Shaping a nanobody against a Tox-REase-3 domain

The target is a Tox-REase-3 domain-containing protein from Actinomycetes, and the sequence may cover just one domain of it.

Target sequence: MKFGNDPSGREFDVVSDEFIGQVKPGGQQLGSAFRNQGKESFEAARATGRKVYYHFDGEPGPGVIDKLYEYSARYGVDVVIDTTPF

Starting nanobody: QVQLVESGGGLVQAGGSLRLSCTASGRTSSIETMAWFRQAPGKERDRVSAIALPNGNTWYHDSVKGRFTISRDNAKNTVYLQMNSLKPEDTAVYYCAAEGRDDDSEGDDYDYWGQGTQVTVSS

Predicted starting complex, target first:
């Protein structure tokens, strides 16, 4: 899976040796775009032996953190979540 | 098409136990994750637990950890929710849900839903 320059508009903000990372606004809602990007991020991390990292600029909306941990179980990929405002 | 049928709901006293079952039929080979949700009157539907069918990895909402256990029997296309140490706040309609890898609709988190089974915990 390609990162960082995907013409589909995916938000892979950080790619390092250890992480596929995403930066999101506070109040991020659990919509289909977020869920699809999540699946792509966890698939990429699994395929490349990476973890997933999310930084929210404040608490996201209902169910978002729970869904990320659900994806972590589903894909067998660790996730790190930081909700500290910038 | 996938159809989900729940069973095992009922009335139980606080501190008691119930076991919910959900059996999937139809095109079940496309299902990757199954989950339990619950909805109390006047509340939004909440996540309870999920299990990834290929690897058996599980997720639990903090409010049920240590009390509820999700499990699977892939040969029967069935998942279970063992609910122990039940509290009145666990009272809700419990829904089984299923999601495939490629199915991600605009509205709902999960693609397929059962009709729900009522769990009532009296004090």
């Amino acid at each position: 899976m390609k990162f960082g320059n995907d013409p589909s508009g995916r938000e892979f903000d950080v790619v390092s040796d250890e992480f596929i990372g995403q930066v999101k606004p506070g109040g991020q809602q659990l919509g289909s775009a977020f869920r699809n990007q999540g699946k792509e991020s966890f698939e990429a991390a699994r395929a490349t032996g990476r973890k997933v990292y999310y930084h929210f600029d404040g608490e996201p909306g209902p169910g978002v953190i729970d869904k990320l941990y659900e994806y972590s179980a589903r894909y067998g990929v660790d996730v790190v979540i930081d909700t500290t405002p910038f | 098409q996938v159809q989900l049928v729940e069973s095992g709901g009922g009335l139980v006293q606080a501190g008691g136990s119930l076991r919910l079952s959900c059996t999937a039929s139809g095109r079940t080979s496309s299902i990757e994750t199954m989950a339990w949700f619950r909805q109390a009157p006047g509340k939004e539907r909440d996540r309870v637990s999920a299990i990834a069918l290929p690897n058996g990895n599980t997720w639990y909402h903090d409010s049920v950890k240590g009390r509820f256990t999700i499990s699977r029997d892939n040969a029967k296309n069935t998942v279970y929710l063992q609910m122990n140490s039940l509290k009145p706040e666990d009272t809700a309609v419990y829904y089984c849900a299923a999601e495939g890898r490629d199915d991600d609709s605009e509205g709902d988190d999960y693609d397929y839903w059962g009709q729900g089974t009522q769990v009532t915990v009296s004090s």

The site is mostly helical, with target R35, K39 and R46 along one stretch and K67, E70, Y71 and R74 along another. Every structure and change in binding here comes from computation, with nothing measured in the lab. Numbering runs sequentially along each chain, without an antibody scheme. Each round mutates the binder's best version so far, the baseline, and is judged against it.

Round 1 is E32D/T33A/G100L. In CDR1, E32 forms a salt bridge with target R74, which T33 grazes; in CDR3, G100 lies near target K39. In what direction, if any, would this move binding?

Prediction: upward, and this becomes the baseline. D32 keeps the bridge, A33 packs against target R74, and the L100 backbone hydrogen-bonds to target K39. Shorter CDR1 side chains may let the arginine sit closer, though the three mutations cannot be separated.

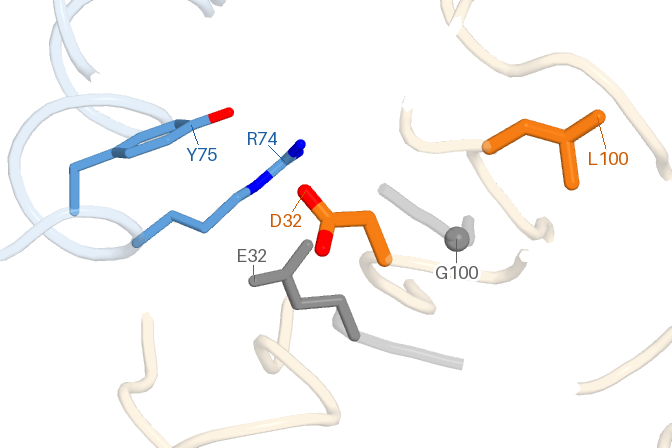
E32D and G100L with target R74 and Y75; old side chains are gray, new ones orange and target residues blue. Throughout, dashed lines are the polar contacts of just the one model drawn; some don't hold up in repeat predictions, and the text doesn't count them.

Round 2 is A50K/W59I/L100N. A50 and W59 in CDR2 rest against target E70, and the L100 backbone holds target K39. Does this improve, impair or maintain binding?

Prediction: it likely impairs it severely. No reliable complex emerges, so there are no contacts to read. Lysine might suit a glutamate in charge yet lack room here, and isoleucine cannot match tryptophan's broad surface.

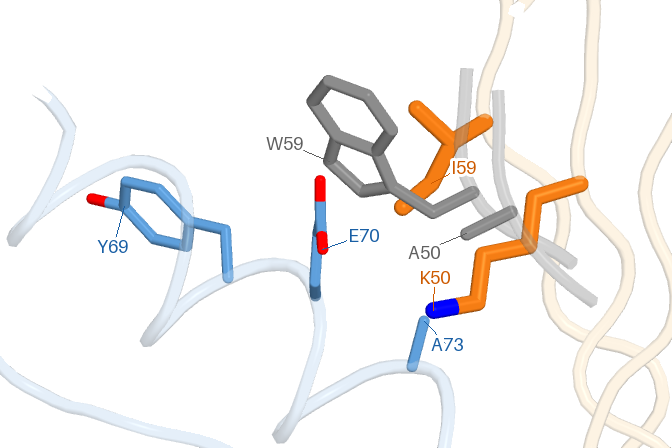
W59I and A50K with target Y69, E70 and A73.

Round 3 is D32T/A50S. D32 pairs with target R74, and A50 lies against target E70. What's the likely effect?

Prediction: a loss in binding. S50 adds a hydrogen bond to target E70, but T32 only brushes R74. The new bond may not repay the lost charge pair.

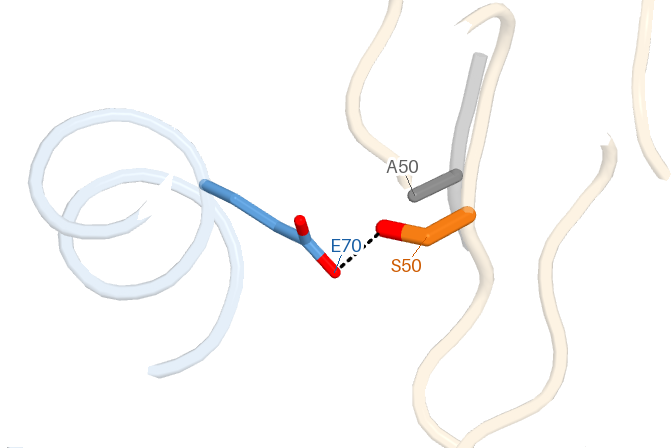
A50S with target E70.

Round 4 is A52P/L100P/S105A. A52 in CDR2 packs against target R74, while the backbones of L100 and S105 bond to target K39 and R35. Which way, if any, does binding move?

Prediction: sharply downward. P52 still meets the arginine, but both backbone bonds vanish, as do the bonds from binder D32 and N55 to target R74. Proline restricts the backbone and may force these loops out of shape.

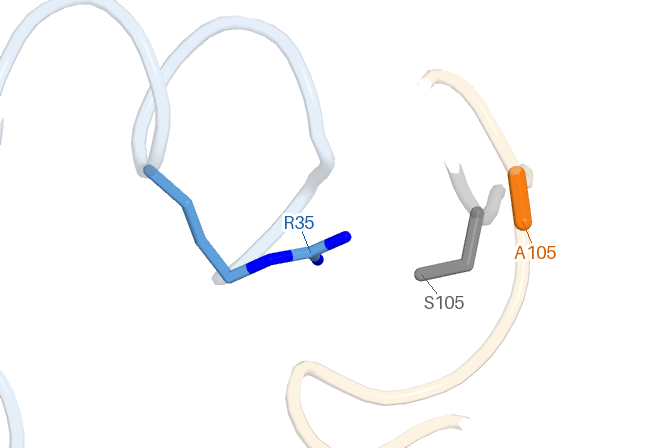
S105A with target R35.

Round 5 is D103P/E106P, in CDR3. D103 forms a salt bridge with target R35 and a backbone bond to N36; E106 has no lasting contact. Is binding improved, impaired or maintained?

Prediction: likely improved, giving a new baseline. The prolines hardly engage the target, but binder E99 and D111 now both pair with target R35. Stiffening this stretch may favor a loop shape that presents those acids well.

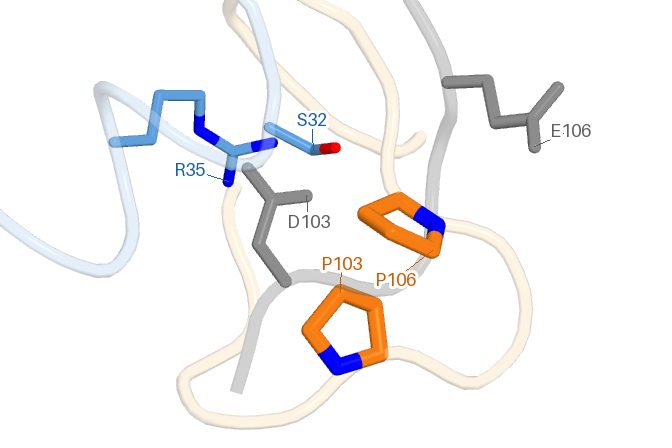
D103P and E106P with target S32 and R35, the old binder laid onto the new pose.

Round 6 is G107D/D109L, also in CDR3. G107 grazes target S32. D109 packs against target L30, makes backbone bonds to R35 and K67, and forms a salt bridge with K67. What effect should we expect?

Prediction: a large loss. D107 merely skims target L30 and G31. L109 packs against target L30 and K67 but gives up the salt bridge and the R35 bond, probably the costlier change.

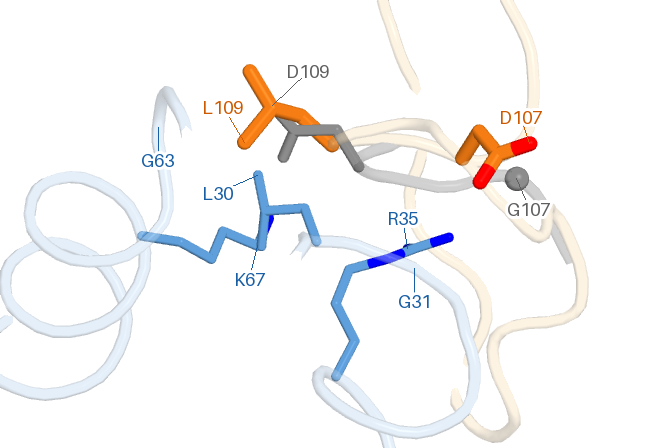
D109L and G107D with target L30, G31, R35, G63 and K67.

Round 7 is N57G/E99D. N57 in CDR2 bonds to the backbone of target A73 and R74. E99 in CDR3 pairs with target R35, K39, K67 and R74 and hydrogen-bonds to Y71. In what direction, if any, does binding go?

Prediction: steeply downward. G57 loses its bonds, and D99 retains only target K39 and R74. Aspartate has the same charge but is one carbon shorter, apparently too short to serve the whole cluster.

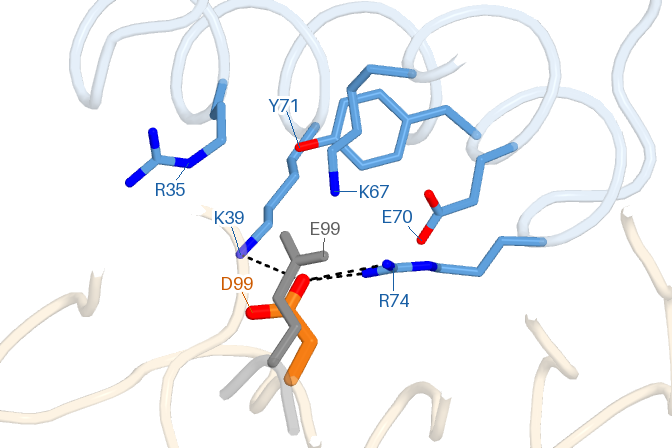
E99D with target R35, K39, K67, E70, Y71 and R74.

Round 8 is A50V/E99I/Y110R. A50 and CDR3's Y110 both lie against target E70, the tyrosine also hydrogen-bonding to it, while E99 sits among the target's positive charges. Do these improve, impair or maintain binding?

Prediction: they likely impair it greatly, and the binder finds no dependable placement. Replacing an acid with a hydrocarbon and adding an arginine plausibly suits this basic patch poorly.

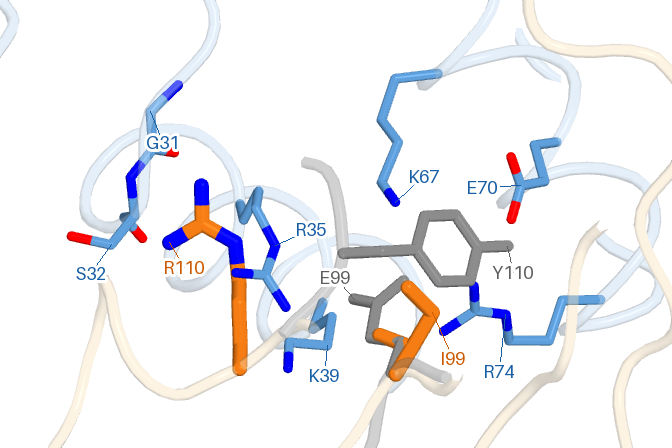
E99I and Y110R on the earlier design's pose, with target G31, S32, R35, K39, K67, E70 and R74.

Round 9 is D32P/L100I. In this baseline D32 only grazes target R74, and L100 bonds to target K39 through its backbone. What's the likely effect?

Prediction: a large loss, with no trustworthy complex. The old contacts hardly explain so much. Proline and the branch near isoleucine's backbone may each disturb loop shape.

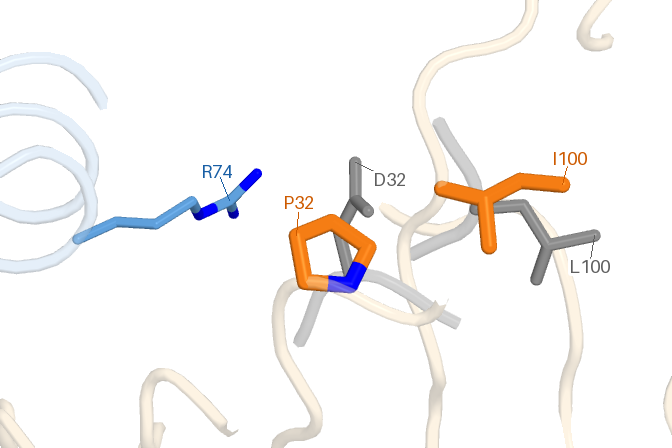
D32P and L100I with target R74.

Round 10 is P106W/D109W. P106 lightly touches target S32, and D109 links target L30, R35 and K67. Where, if anywhere, does binding move?

Prediction: far downward. W106 adds nothing new. W109 spreads over target L30, G63, D66 and K67 but lacks the salt bridge, and binder A50 and framework R47 lose packing. The bulky ring may displace its neighbors.

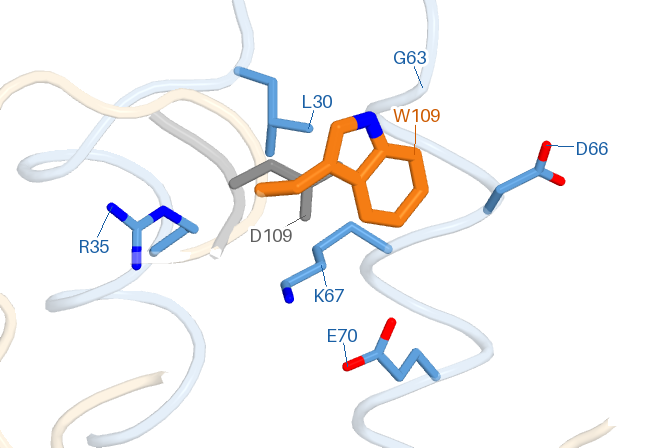
D109W with target L30, R35, G63, D66, K67 and E70.

Round 11 is A50H/G107W/D109Y. A50 meets target E70, G107 is near target S32, and D109 pairs with target K67. Will binding be improved, impaired or maintained?

Prediction: likely much impaired. H50 still packs, and W107 finds no stable partner. Y109 hydrogen-bonds to target E70 and the D66 backbone, but these neutral bonds seem a poor trade for the K67 bridge and the hold on R35.

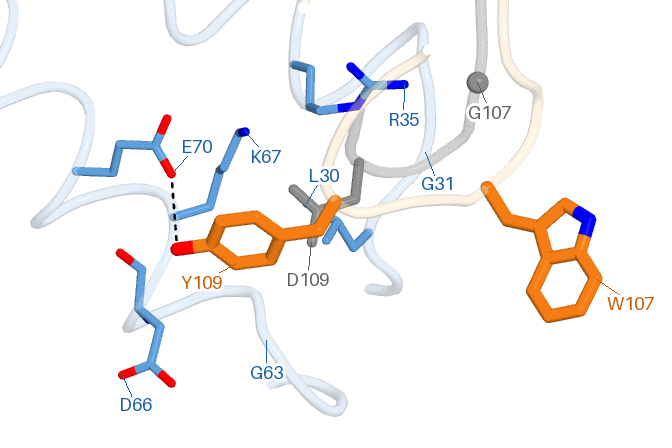
D109Y and G107W with target L30, G31, R35, G63, D66, K67 and E70.

Round 12 is A33E/N57L/W59V. A33 grazes target R74, N57 bonds to the target backbone at A73 and R74, and W59 covers target E70 and A73. What is the effect likely to be?

Prediction: a large loss, with no settled arrangement. Leucine cannot make asparagine's side-chain bonds and valine covers less than tryptophan, which may outweigh any attraction between E33 and the arginine.

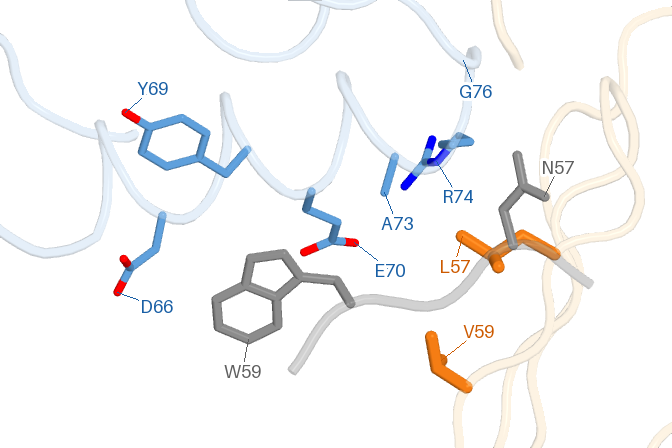
N57L and W59V with target D66, Y69, E70, A73, R74 and G76.

Round 13 is A50G/T58S/L100Y. A50 rests on target E70, T58 in CDR2 skims target A73, and the L100 backbone holds target K39. Which direction, if any, does binding take?

Prediction: downward. S58 and Y100 behave like their predecessors, and binder D102 and S105 even gain bonds to target K39. G50 loses its contact, so the missing methyl group is one possible cause.

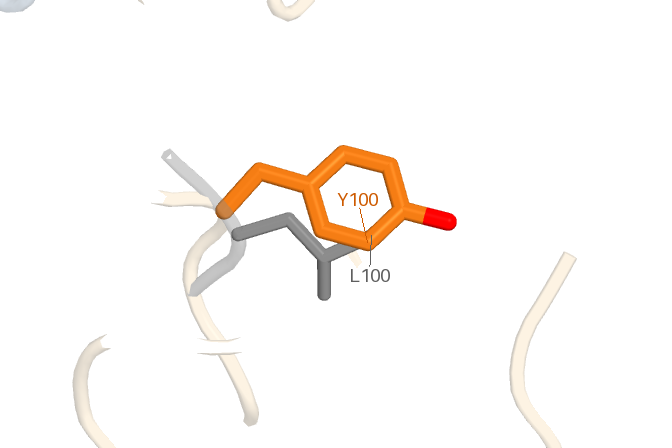
L100Y, with no target residue close enough to be drawn.

Round 14 is R101K/D104R/D109G, all in CDR3. R101 bonds to target K39 through its backbone, D104 has no lasting partner, and D109 engages target L30, R35 and K67. Does the set improve, impair or maintain binding?

Prediction: it likely impairs it. K101 and G109 keep the backbone bonds, but the L30 packing and K67 bridge go, and R104 comes near target R35. Shedding two acids beside a basic surface probably weakens the attraction.

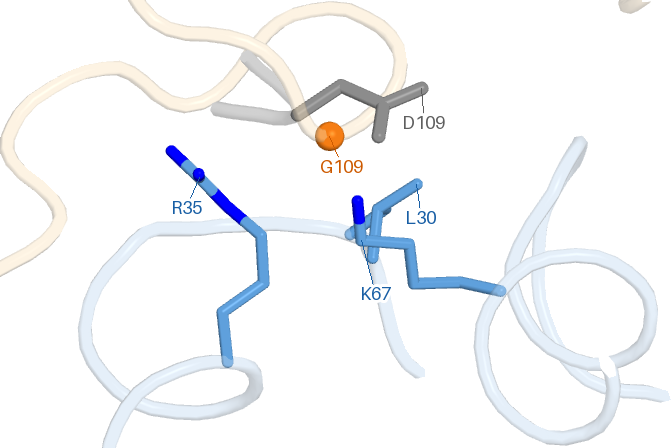
D109G with target L30, R35 and K67.

Round 15 is T58N/D109E/Y110R. T58 brushes target A73, D109 pairs with target K67, and Y110 bonds to target E70. What's the likely effect?

Prediction: a large loss. N58 changes little, while E109 loses the bridge and backbone bonds despite keeping its charge. R110 pairs with target E70 but sits near the positive K67 and R74. Both side-chain length and neighboring charges appear to matter.

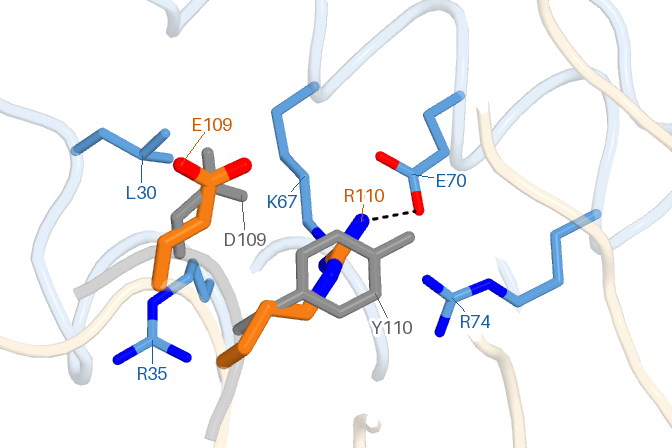
D109E and Y110R with target L30, R35, K67, E70 and R74.

Round 16 is N55Q/G107Q/D109F. N55 in CDR2 bonds to the backbone of target R74, G107 lies near target S32, and D109 bridges to target K67. In what direction, if any, would binding shift?

Prediction: sharply downward. Q55 loses its bond, and Q107 makes only glancing contact. F109 packs widely, much as tryptophan does, again suggesting that surface area cannot replace this aspartate.

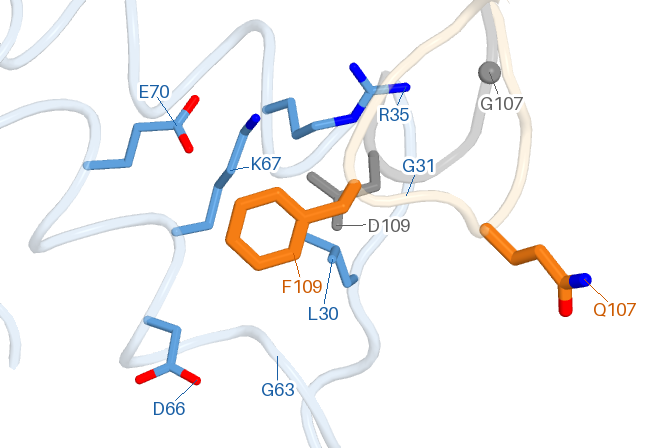
D109F and G107Q with target L30, G31, R35, G63, D66, K67 and E70.

Round 17 is E99D/R101K/D108E. E99 engages the target's basic cluster and Y71, the R101 backbone bonds to target K39, and D108 grazes target L30, G31 and R35. Is binding improved, impaired or maintained?

Prediction: likely impaired. K101 loses its contact and E108 stays peripheral. D99 again misses target R35, K67 and Y71, so, as in round 7, its short reach is a reasonable suspect.

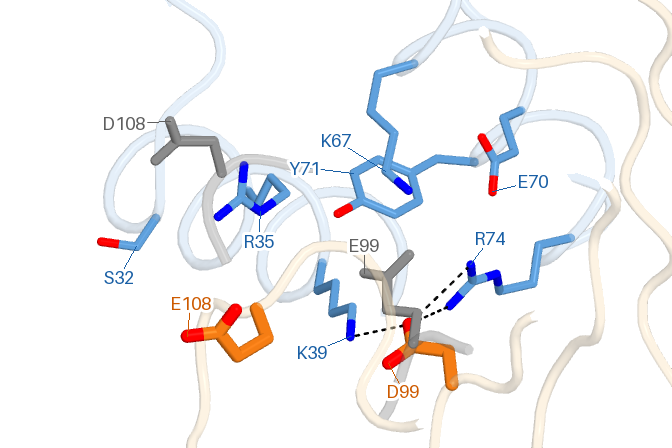
E99D and D108E with target S32, R35, K39, K67, E70, Y71 and R74.

Round 18 is N55D/R101K/G107D. N55 and R101 hydrogen-bond to target R74 and K39 respectively, and G107 skims target S32. What effect is likely?

Prediction: a gain in binding, and this becomes the baseline. D55 trades its hydrogen bond for a salt bridge with target R46, while K101 and D107 touch only lightly. The bridge is a plausible cause, though untested alone. R101K and G107D also occur in losing rounds, whose other mutations may explain those losses.

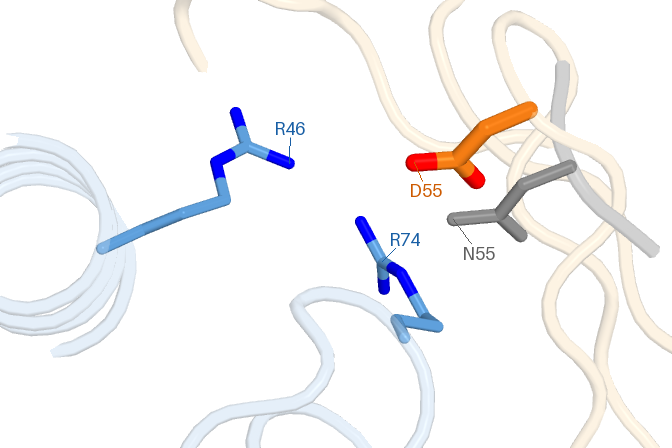
N55D with target R46 and R74.

The best design overall combines rounds 1, 5 and 18, carrying E32D/T33A/N55D/G100L/R101K/D103P/E106P/G107D. It is predicted to bind far better than the start, with a confidently modelled interface.

Final nanobody: QVQLVESGGGLVQAGGSLRLSCTASGRTSSIDAMAWFRQAPGKERDRVSAIALPDGNTWYHDSVKGRFTISRDNAKNTVYLQMNSLKPEDTAVYYCAAELKDPDSPDDDYDYWGQGTQVTVSS

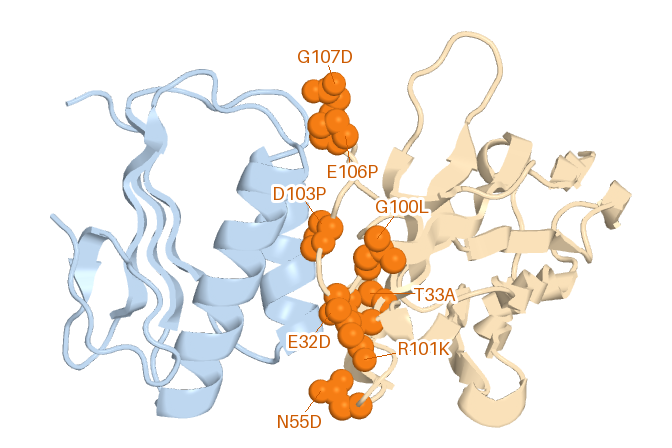
The final complex, with the target pale blue, the binder pale orange and side chains that differ from the start as orange spheres.

So what does this target want? The predictions favor acids of the right length facing its positive charges. Glutamate at binder 99 reaches target R35, K39, K67 and R74. Aspartate suits binder 109 opposite target K67, 32 opposite K39 and R74, 55 opposite R46, and 111 opposite R35.

Around target E70, they favor keeping the binder's small A50, aromatic W59 and Y110, and framework R47, which pairs with it. Binder A33, A52 and N57 cradle target R74. In CDR3 they favor leucine at 100 and prolines at 103 and 106, with P103 finally packing along the target helix from S32 to K39.

They disfavor shortening binder E99, replacing D109 even with glutamate or a well-packed ring, altering A50, putting arginine at 110, and placing proline at 32 or 100. Because every round changes several residues, each of these preferences is an inference from mutations that travel together.